# Redesigning a minibinder against a DUF4258 protein

Our target is an archaeal DUF4258 domain-containing protein.

Target sequence: MIIVVIISEHAKEQLVKSGITENEVIEAIKNCEIIFEEIDPRFGTKKYSKLPLGTKSLIVVWFINKNNEEEVITAYWRRNRKWEK

Starting minibinder: GLSAREIAEVRRFIRENLPDLDDQAQDIMLDAIKDALLEARRLGGRVSNAEKSRRANRIFRKNLRQEGPTYSADEREDLRRRFERAAAKFFASQ

Modelled complex:
Amino acid sequence: MIIVVIISEHAKEQLVKSGITENEVIEAIKNCEIIFEEIDPRFGTKKYSKLPLGTKSLIVVWFINKNNEEEVITAYWRRNRKWEK
Amino acid sequence: GLSAREIAEVRRFIRENLPDLDDQAQDIMLDAIKDALLEARRLGGRVSNAEKSRRANRIFRKNLRQEGPTYSADEREDLRRRFERAAAKFFASQ
């Protein structure tokens, strides 16, 4: 099966700056629960996936593009909150 | 914790009062307000709106420092000032 997660060159630069690997992004999109969705005029349904990694989690924001591909908008680290499990 | 309705209200407030924030900044701001609301409930509701706002600002600054290394110093100061005003407005409307 061909991996169809699209990460633009700009997004790749931001991932490197944040210490996020492309494999972590792909893992979050393919294997992790979507914790939140919202409608966005630029992207349609924006999807938020959360990959837990110890005391922090990776949040990946993505959408299904016009070619029916998973495409990354952004990703960032989020420390786990005491009021979340 | 906060209900889905309460979380949606805070999200809507942030979007209405702070348009064009990137997703990470929205998340950090949302979490700071959620933390302040939950703390006020833990303390039995005797927390003034000014105290809620001060806590939200403290949590926001802490989380921005820890989670936003990709922001420049100018971006951090801009986000800090914008959040300070928004939090004051949010809690004054409570």

All the structures and binding effects we discuss are computed, and none has been measured.

## Trial 1: R15M

We begin with R15M in the starting design, our first template, meaning the best design so far. The binder's Arg15, in helix 1, forms a salt bridge with the target's Glu38.

The variant is predicted to bind more weakly. Methionine only grazes Glu38, and the likely cost is the lost charge pairing.

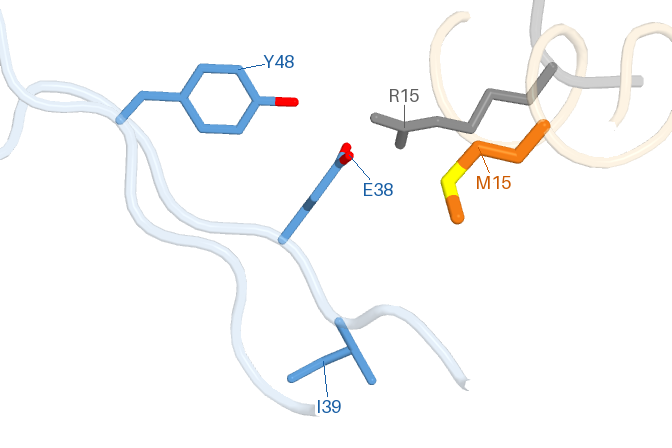
R15M beside the target's Glu38, Ile39 and Tyr48, with the old side chain gray, the new one orange and target residues blue. Dashes in these pictures mark polar contacts in a single prediction; the text goes by what most predictions agree on, which may be fewer bonds.

## Trial 2: Q24E

Next comes Q24E in helix 2, where the binder's Gln24 rests against the target's Tyr76.

The modelled interaction gets much weaker, and no reliable pose emerges. Glutamate has nearly the shape of glutamine, so we might suspect the charge, but there are no contacts to check.

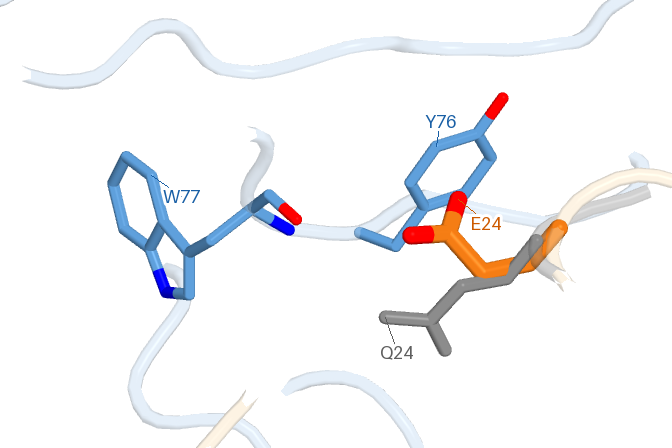
Q24E laid onto the template's pose, with the target's Tyr76 and Trp77.

## Trial 3: L30I and D35E

Here we make two replacements in helix 2, L30I and D35E. The binder's Leu30 has no lasting contact with the target, and Asp35 just brushes the target's Trp83.

Together they are predicted to stabilize the complex, and this becomes the template. Ile30 stays out of the interface, while Glu35 lies against Trp83 and hydrogen-bonds to it. Glutamate's extra reach is a plausible reason, though neither replacement is tested alone.

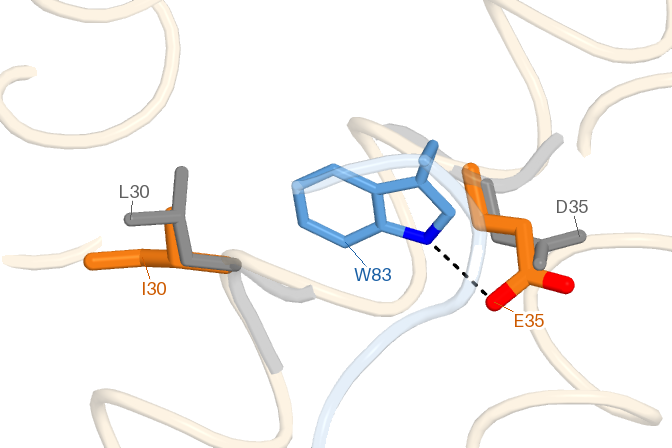
D35E and L30I, with the target's Trp83.

## Trial 4: E67N

Now to helix 3, for E67N. The binder's Glu67 leans on the target's Arg78 and Arg79, hydrogen-bonds to the Arg79 backbone and forms a salt bridge with Arg81.

This replacement is predicted to be very harmful, leaving no trustworthy pose. Asparagine is shorter and neutral, so it probably lacks both the reach and the charge these arginines call for.

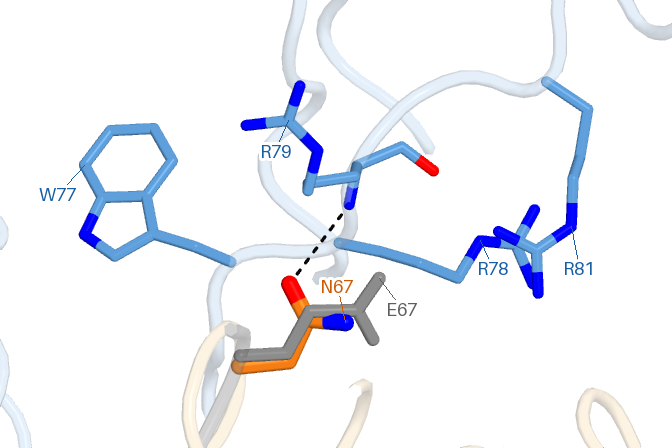
E67N, with the target's Trp77, Arg78, Arg79 and Arg81.

## Trial 5: D27V and D31I

What about D27V with D31I, both in helix 2? The binder's Asp27 packs against and hydrogen-bonds to the target's Tyr76, and pairs with Arg78. Asp31 forms salt bridges with the target's Arg78 and Arg81 and touches Trp83.

Predicted binding is far weaker, and the binder cannot be placed with confidence. Hydrocarbon side chains presumably leave the arginines without charge partners, though we cannot divide the blame between the two.

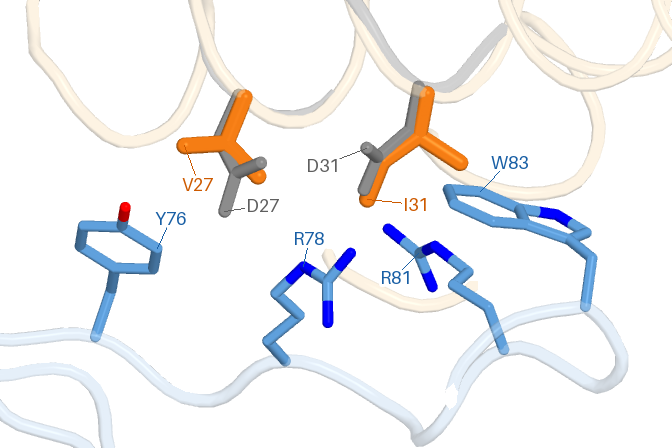
D27V and D31I laid onto the template's pose, with the target's Tyr76, Arg78, Arg81 and Trp83.

## Trial 6: Q24E and E67D

This trial combines Q24E with E67D. Recall that the binder's Gln24 sits on the target's Tyr76, while Glu67 engages Arg78, Arg79 and Arg81.

The modelled interaction gets weaker. Glu24 still touches Tyr76. Asp67 keeps the backbone hydrogen bond and the Arg81 salt bridge but no longer packs against Arg78 and Arg79, perhaps because it is shorter. The contacts do not explain why this pair fares better than Q24E alone.

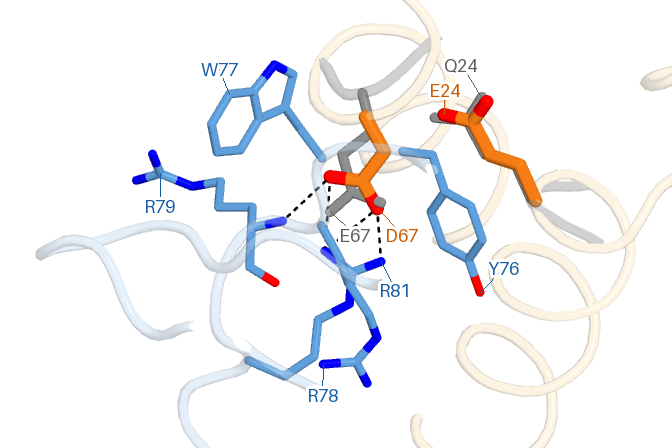
E67D and Q24E, with the target's Tyr76, Trp77, Arg78, Arg79 and Arg81.

## Trial 7: R55I

R55I changes a helix 3 residue that makes no persistent contact with the target.

The replacement is predicted to destabilize the complex. Ile55 makes no steady contact either, yet the binder's Glu35 loses its hydrogen bond to the target's Trp83. The effect may be indirect, through the binder's own fold.

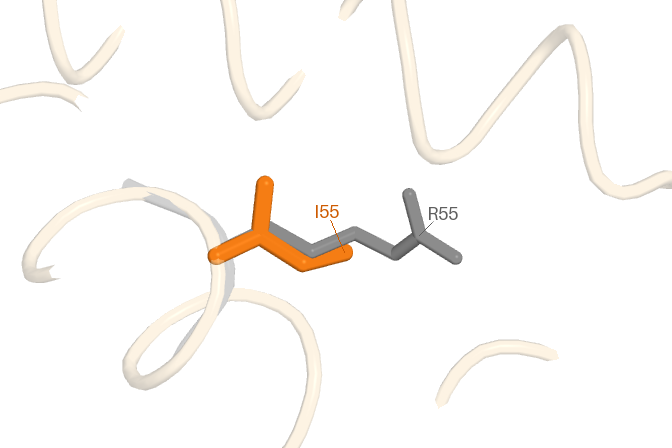
R55I, with no target residue near enough to draw.

## Trial 8: K34E

Back in helix 2, we try K34E. The binder's Lys34 lies against the target's Trp83.

We get weaker predicted binding. Glu34 still touches Trp83, but the binder's Asp31 loses its salt bridge to the target's Arg78, and Glu35 its hydrogen bond to Trp83. Another carboxylate may crowd these acids, and it probably suits an indole ring poorly.

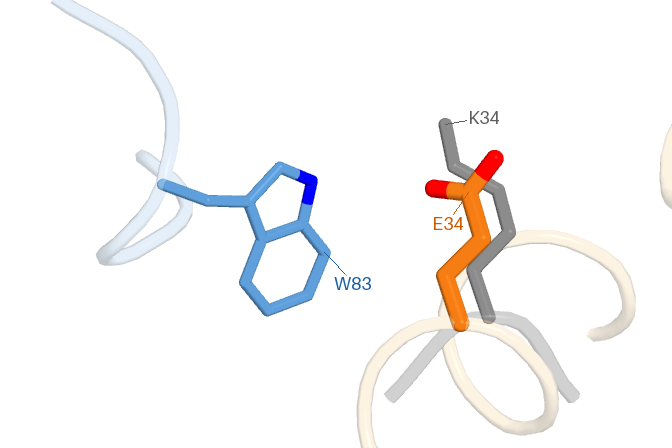
K34E, with the target's Trp83.

## Trial 9: D23W

Next is D23W, also in helix 2. The binder's Asp23 forms a salt bridge with the target's Lys46, hydrogen-bonds to Tyr48 and nestles against Val61 and Thr74, although it sits near the like-charged Glu38.

The complex is predicted to be greatly destabilized, with no dependable pose. Tryptophan cannot pair with the lysine and is probably too bulky for this spot.

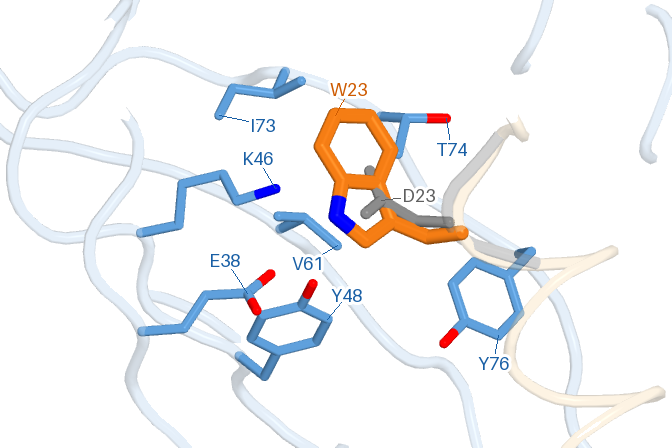
D23W, with the target's Glu38, Lys46, Tyr48, Val61, Ile73, Thr74 and Tyr76.

## Trial 10: D27E and K34I

Consider D27E together with K34I. The binder's Asp27 holds the target's Tyr76 and Arg78, and Lys34 rests on Trp83.

The pair is predicted to be harmless but brings no clear gain, so the template stays. Glu27 keeps the Arg78 salt bridge and lets go of Tyr76. Ile34 packs against Trp83, while the binder's Glu35 loses its hydrogen bond there. A gain and a loss may be cancelling.

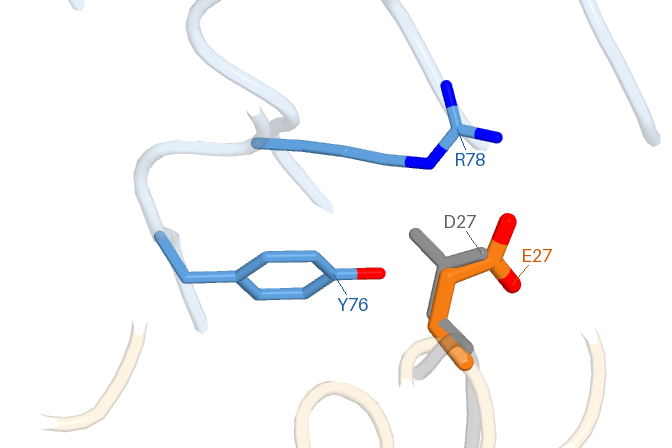
D27E, with the target's Tyr76 and Arg78.

## Trial 11: D31G and E67R

Now we take D31G and E67R. The binder's Asp31 and Glu67 both form salt bridges with the target's Arg81, and both contact Arg78.

The variant is predicted to bind much more weakly and finds no convincing pose. Glycine removes a charge partner and may loosen the helix, while arginine brings positive charge to a positive patch. Either could be responsible.

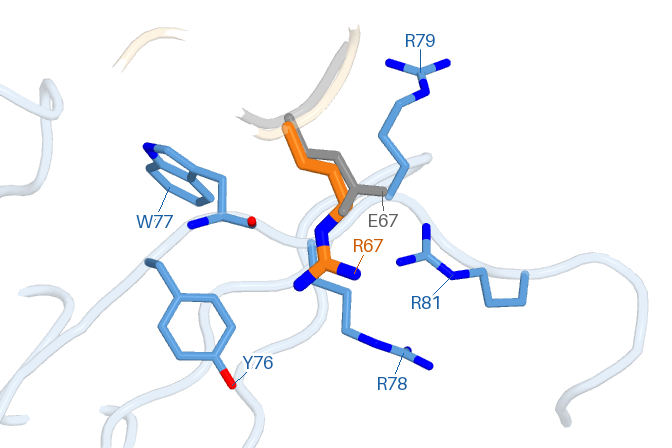
E67R laid onto the template's pose, with the target's Tyr76, Trp77, Arg78, Arg79 and Arg81.

## Trial 12: K34L

K34L returns us to the binder's Lys34 and its contact with the target's Trp83.

This variant is predicted to bind far more tightly, and it becomes the template. Leu34 packs against Trp83, and the binder's Leu2 and Ile7 now join it. Leucine seems to complete a hydrophobic cradle for the ring.

The binder's acids rearrange as well. Asp27 gains a salt bridge to the target's Arg81, Asp31 trades Arg78 for Arg79, and Glu35 gives up its hydrogen bond to Trp83 and now pairs with Arg79 and Lys82.

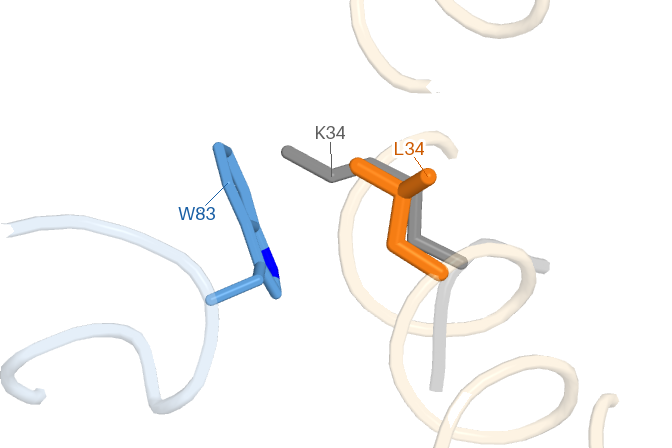
K34L, with the target's Trp83.

## Trial 13: L34W

At the same position, L34W replaces the leucine that sits against the target's Trp83.

The modelled interaction weakens sharply. Trp34 still touches Trp83, but the binder's Leu2 no longer does, and Glu35 loses its salt bridge to the target's Lys82. The larger ring probably crowds the cradle.

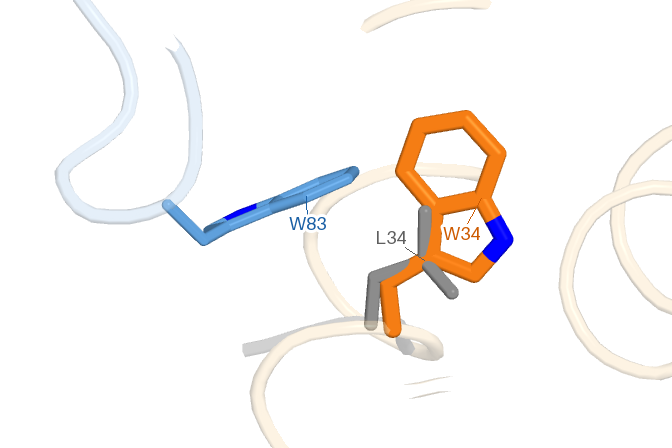
L34W, with the target's Trp83.

## Trial 14: Q24I

With Q24I we revisit the binder's Gln24, the neighbor of the target's Tyr76.

The replacement is predicted to be harmful. Ile24 keeps the Tyr76 contact, and new contacts even appear, including a salt bridge from the binder's Arg11 to the target's Glu84. So the contacts offer no explanation here.

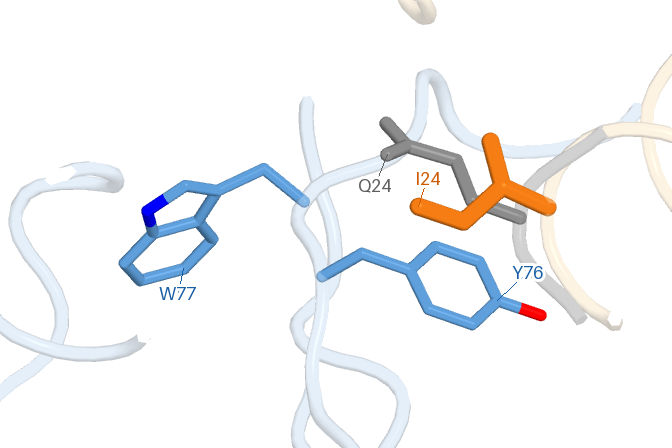
Q24I, with the target's Tyr76 and Trp77.

## Trial 15: D31W

Next, D31W. In this template the binder's Asp31 forms salt bridges with the target's Arg79 and Arg81 and hydrogen-bonds to Trp83.

Predicted binding falls a long way. Trp31 lies against the target's Trp83 and Glu84, without those polar links. The binder's Ile7 also leaves Trp83, and Asp27 loses its bonds to Tyr76 and Arg81. The ring appears to disrupt both the charge network and the cradle.

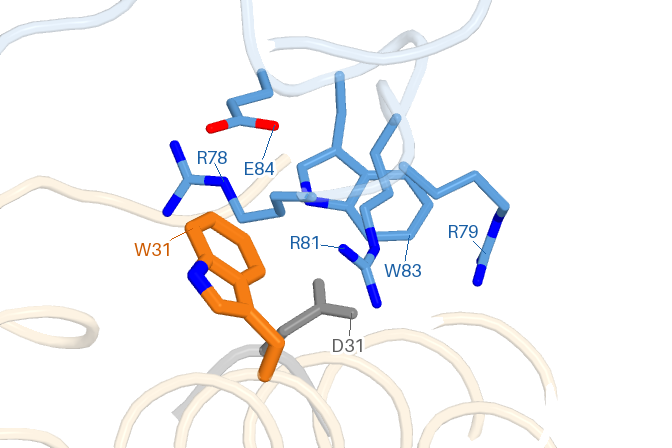
D31W, with the target's Arg78, Arg79, Arg81, Trp83 and Glu84.

## Trial 16: L34E and E35Q

Here L34E comes with E35Q. The binder's Leu34 contacts the target's Trp83, and Glu35 pairs with Arg79 and Lys82.

These replacements are predicted to destabilize the complex severely. Glu34 hardly reaches Trp83, and the binder's Leu2 and Ile7 lose it too. Gln35 rests on Trp83 but cannot form salt bridges. Lost packing and lost charge pairing may both contribute.

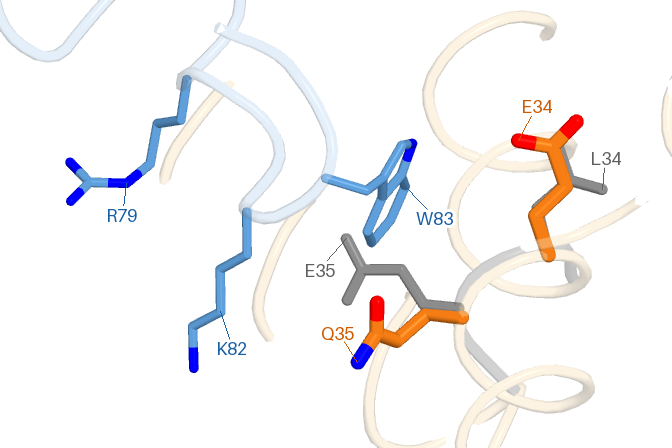
E35Q and L34E, with the target's Arg79, Lys82 and Trp83.

## Trial 17: D27E and E35A

We now pair D27E with E35A. The binder's Asp27 hydrogen-bonds to the target's Tyr76 and bridges Arg78 and Arg81, while Glu35 engages Arg79 and Lys82.

The outcome is much weaker predicted binding. Glu27 lies against the target's Tyr48 and Tyr76, Ala35 touches Trp83, and neither makes a salt bridge. That loss is the likely cause, but D27E was tolerated with a different partner and template, so we cannot blame it alone.

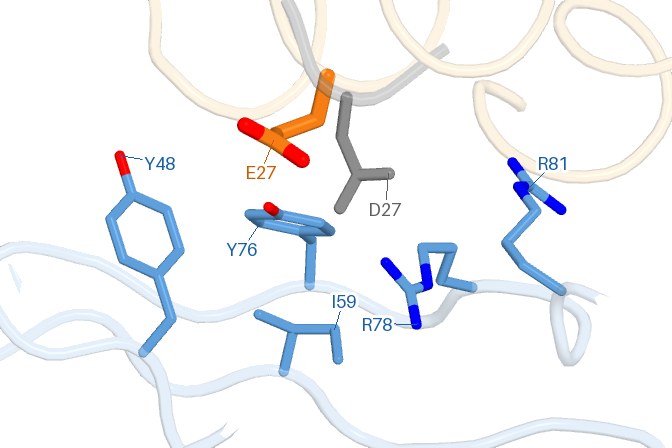
D27E, with the target's Tyr48, Ile59, Tyr76, Arg78 and Arg81.

## Trial 18: D23R

D23R reverses a charge. The binder's Asp23 sits near the target's Glu38 and bonds with Lys46 and Tyr48.

The modelled interaction becomes far weaker, and the pose shifts. Arg23 packs against the target's Phe36 and Tyr48 without pairing with Glu38. The binder's Arg11 loses Phe36, Arg15 loses Glu38, and Asp27 loses its hydrogen bond to Tyr76. As with tryptophan, a large side chain seems a poor substitute for a small acid beside Lys46.

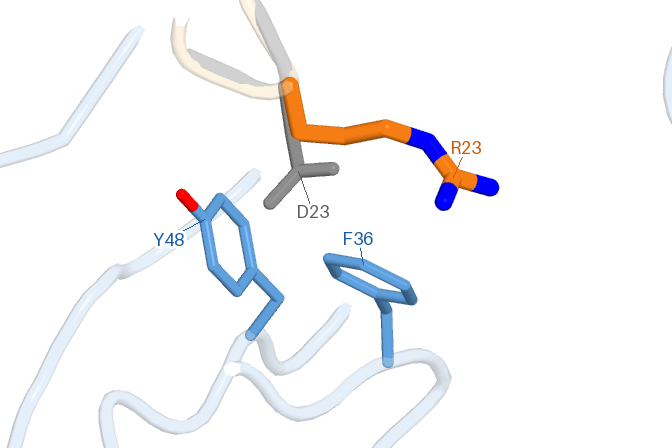
D23R, with the old binder laid onto the new pose and the target's Phe36 and Tyr48 drawn.

## Trial 19: E67D

Take E67D on its own. The binder's Glu67 rests on the target's Arg78, hydrogen-bonds to the Arg79 backbone and forms salt bridges with Arg79 and Arg81.

The replacement is predicted to be very harmful. Asp67 only skims the target's Trp77 and Arg79. The charge is unchanged, so reach is the likely problem, and it appears to matter more in this template than in trial 6.

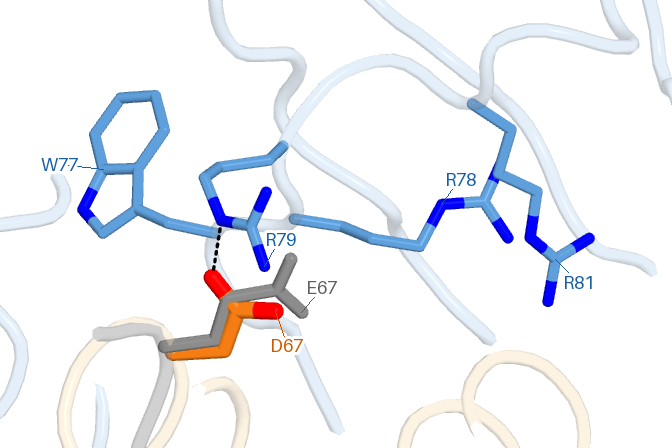
E67D, with the target's Trp77, Arg78, Arg79 and Arg81.

## What this target wants

The best design comes from trial 12 and carries L30I, K34L and D35E. It has a confidently modelled interface and is predicted to bind far more tightly than the starting design.

Final sequence: GLSAREIAEVRRFIRENLPDLDDQAQDIMIDAILEALLEARRLGGRVSNAEKSRRANRIFRKNLRQEGPTYSADEREDLRRRFERAAAKFFASQ

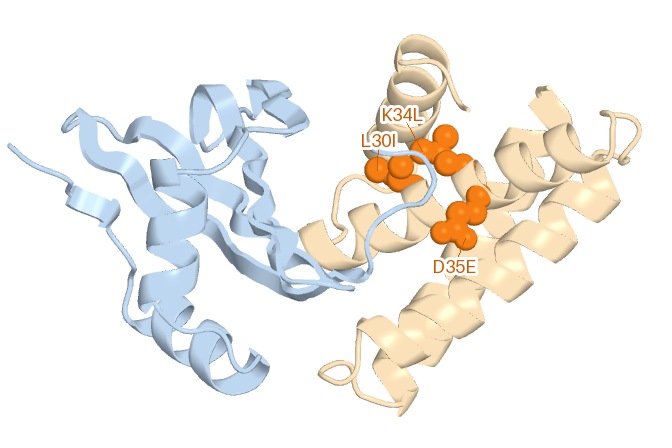
The final complex, with the target pale blue, the binder pale orange and the side chains that differ from the start as orange spheres.

The predictions favor acids facing the target's basic stretch of Arg78, Arg79, Arg81 and Lys82. On the binder, that means aspartate at 31 and the longer glutamate at 67, and probably aspartate at 27 and glutamate at 35, which were changed only in combinations. They also favor a hydrophobic cradle for the target's Trp83, made from the binder's Leu34, Leu2 and Ile7.

Elsewhere, the predictions favor a small acid at binder position 23 for the target's Lys46 and Tyr48, arginine at 15 for Glu38, and glutamine at 24 against Tyr76.

They argue against bulky rings at binder positions 23, 31 and 34, an acid at 24 or 34, a shorter side chain at 67, and neutralizing or reversing the interface acids. Even the binder's Arg55, away from the interface, is predicted to be better kept than exchanged for isoleucine.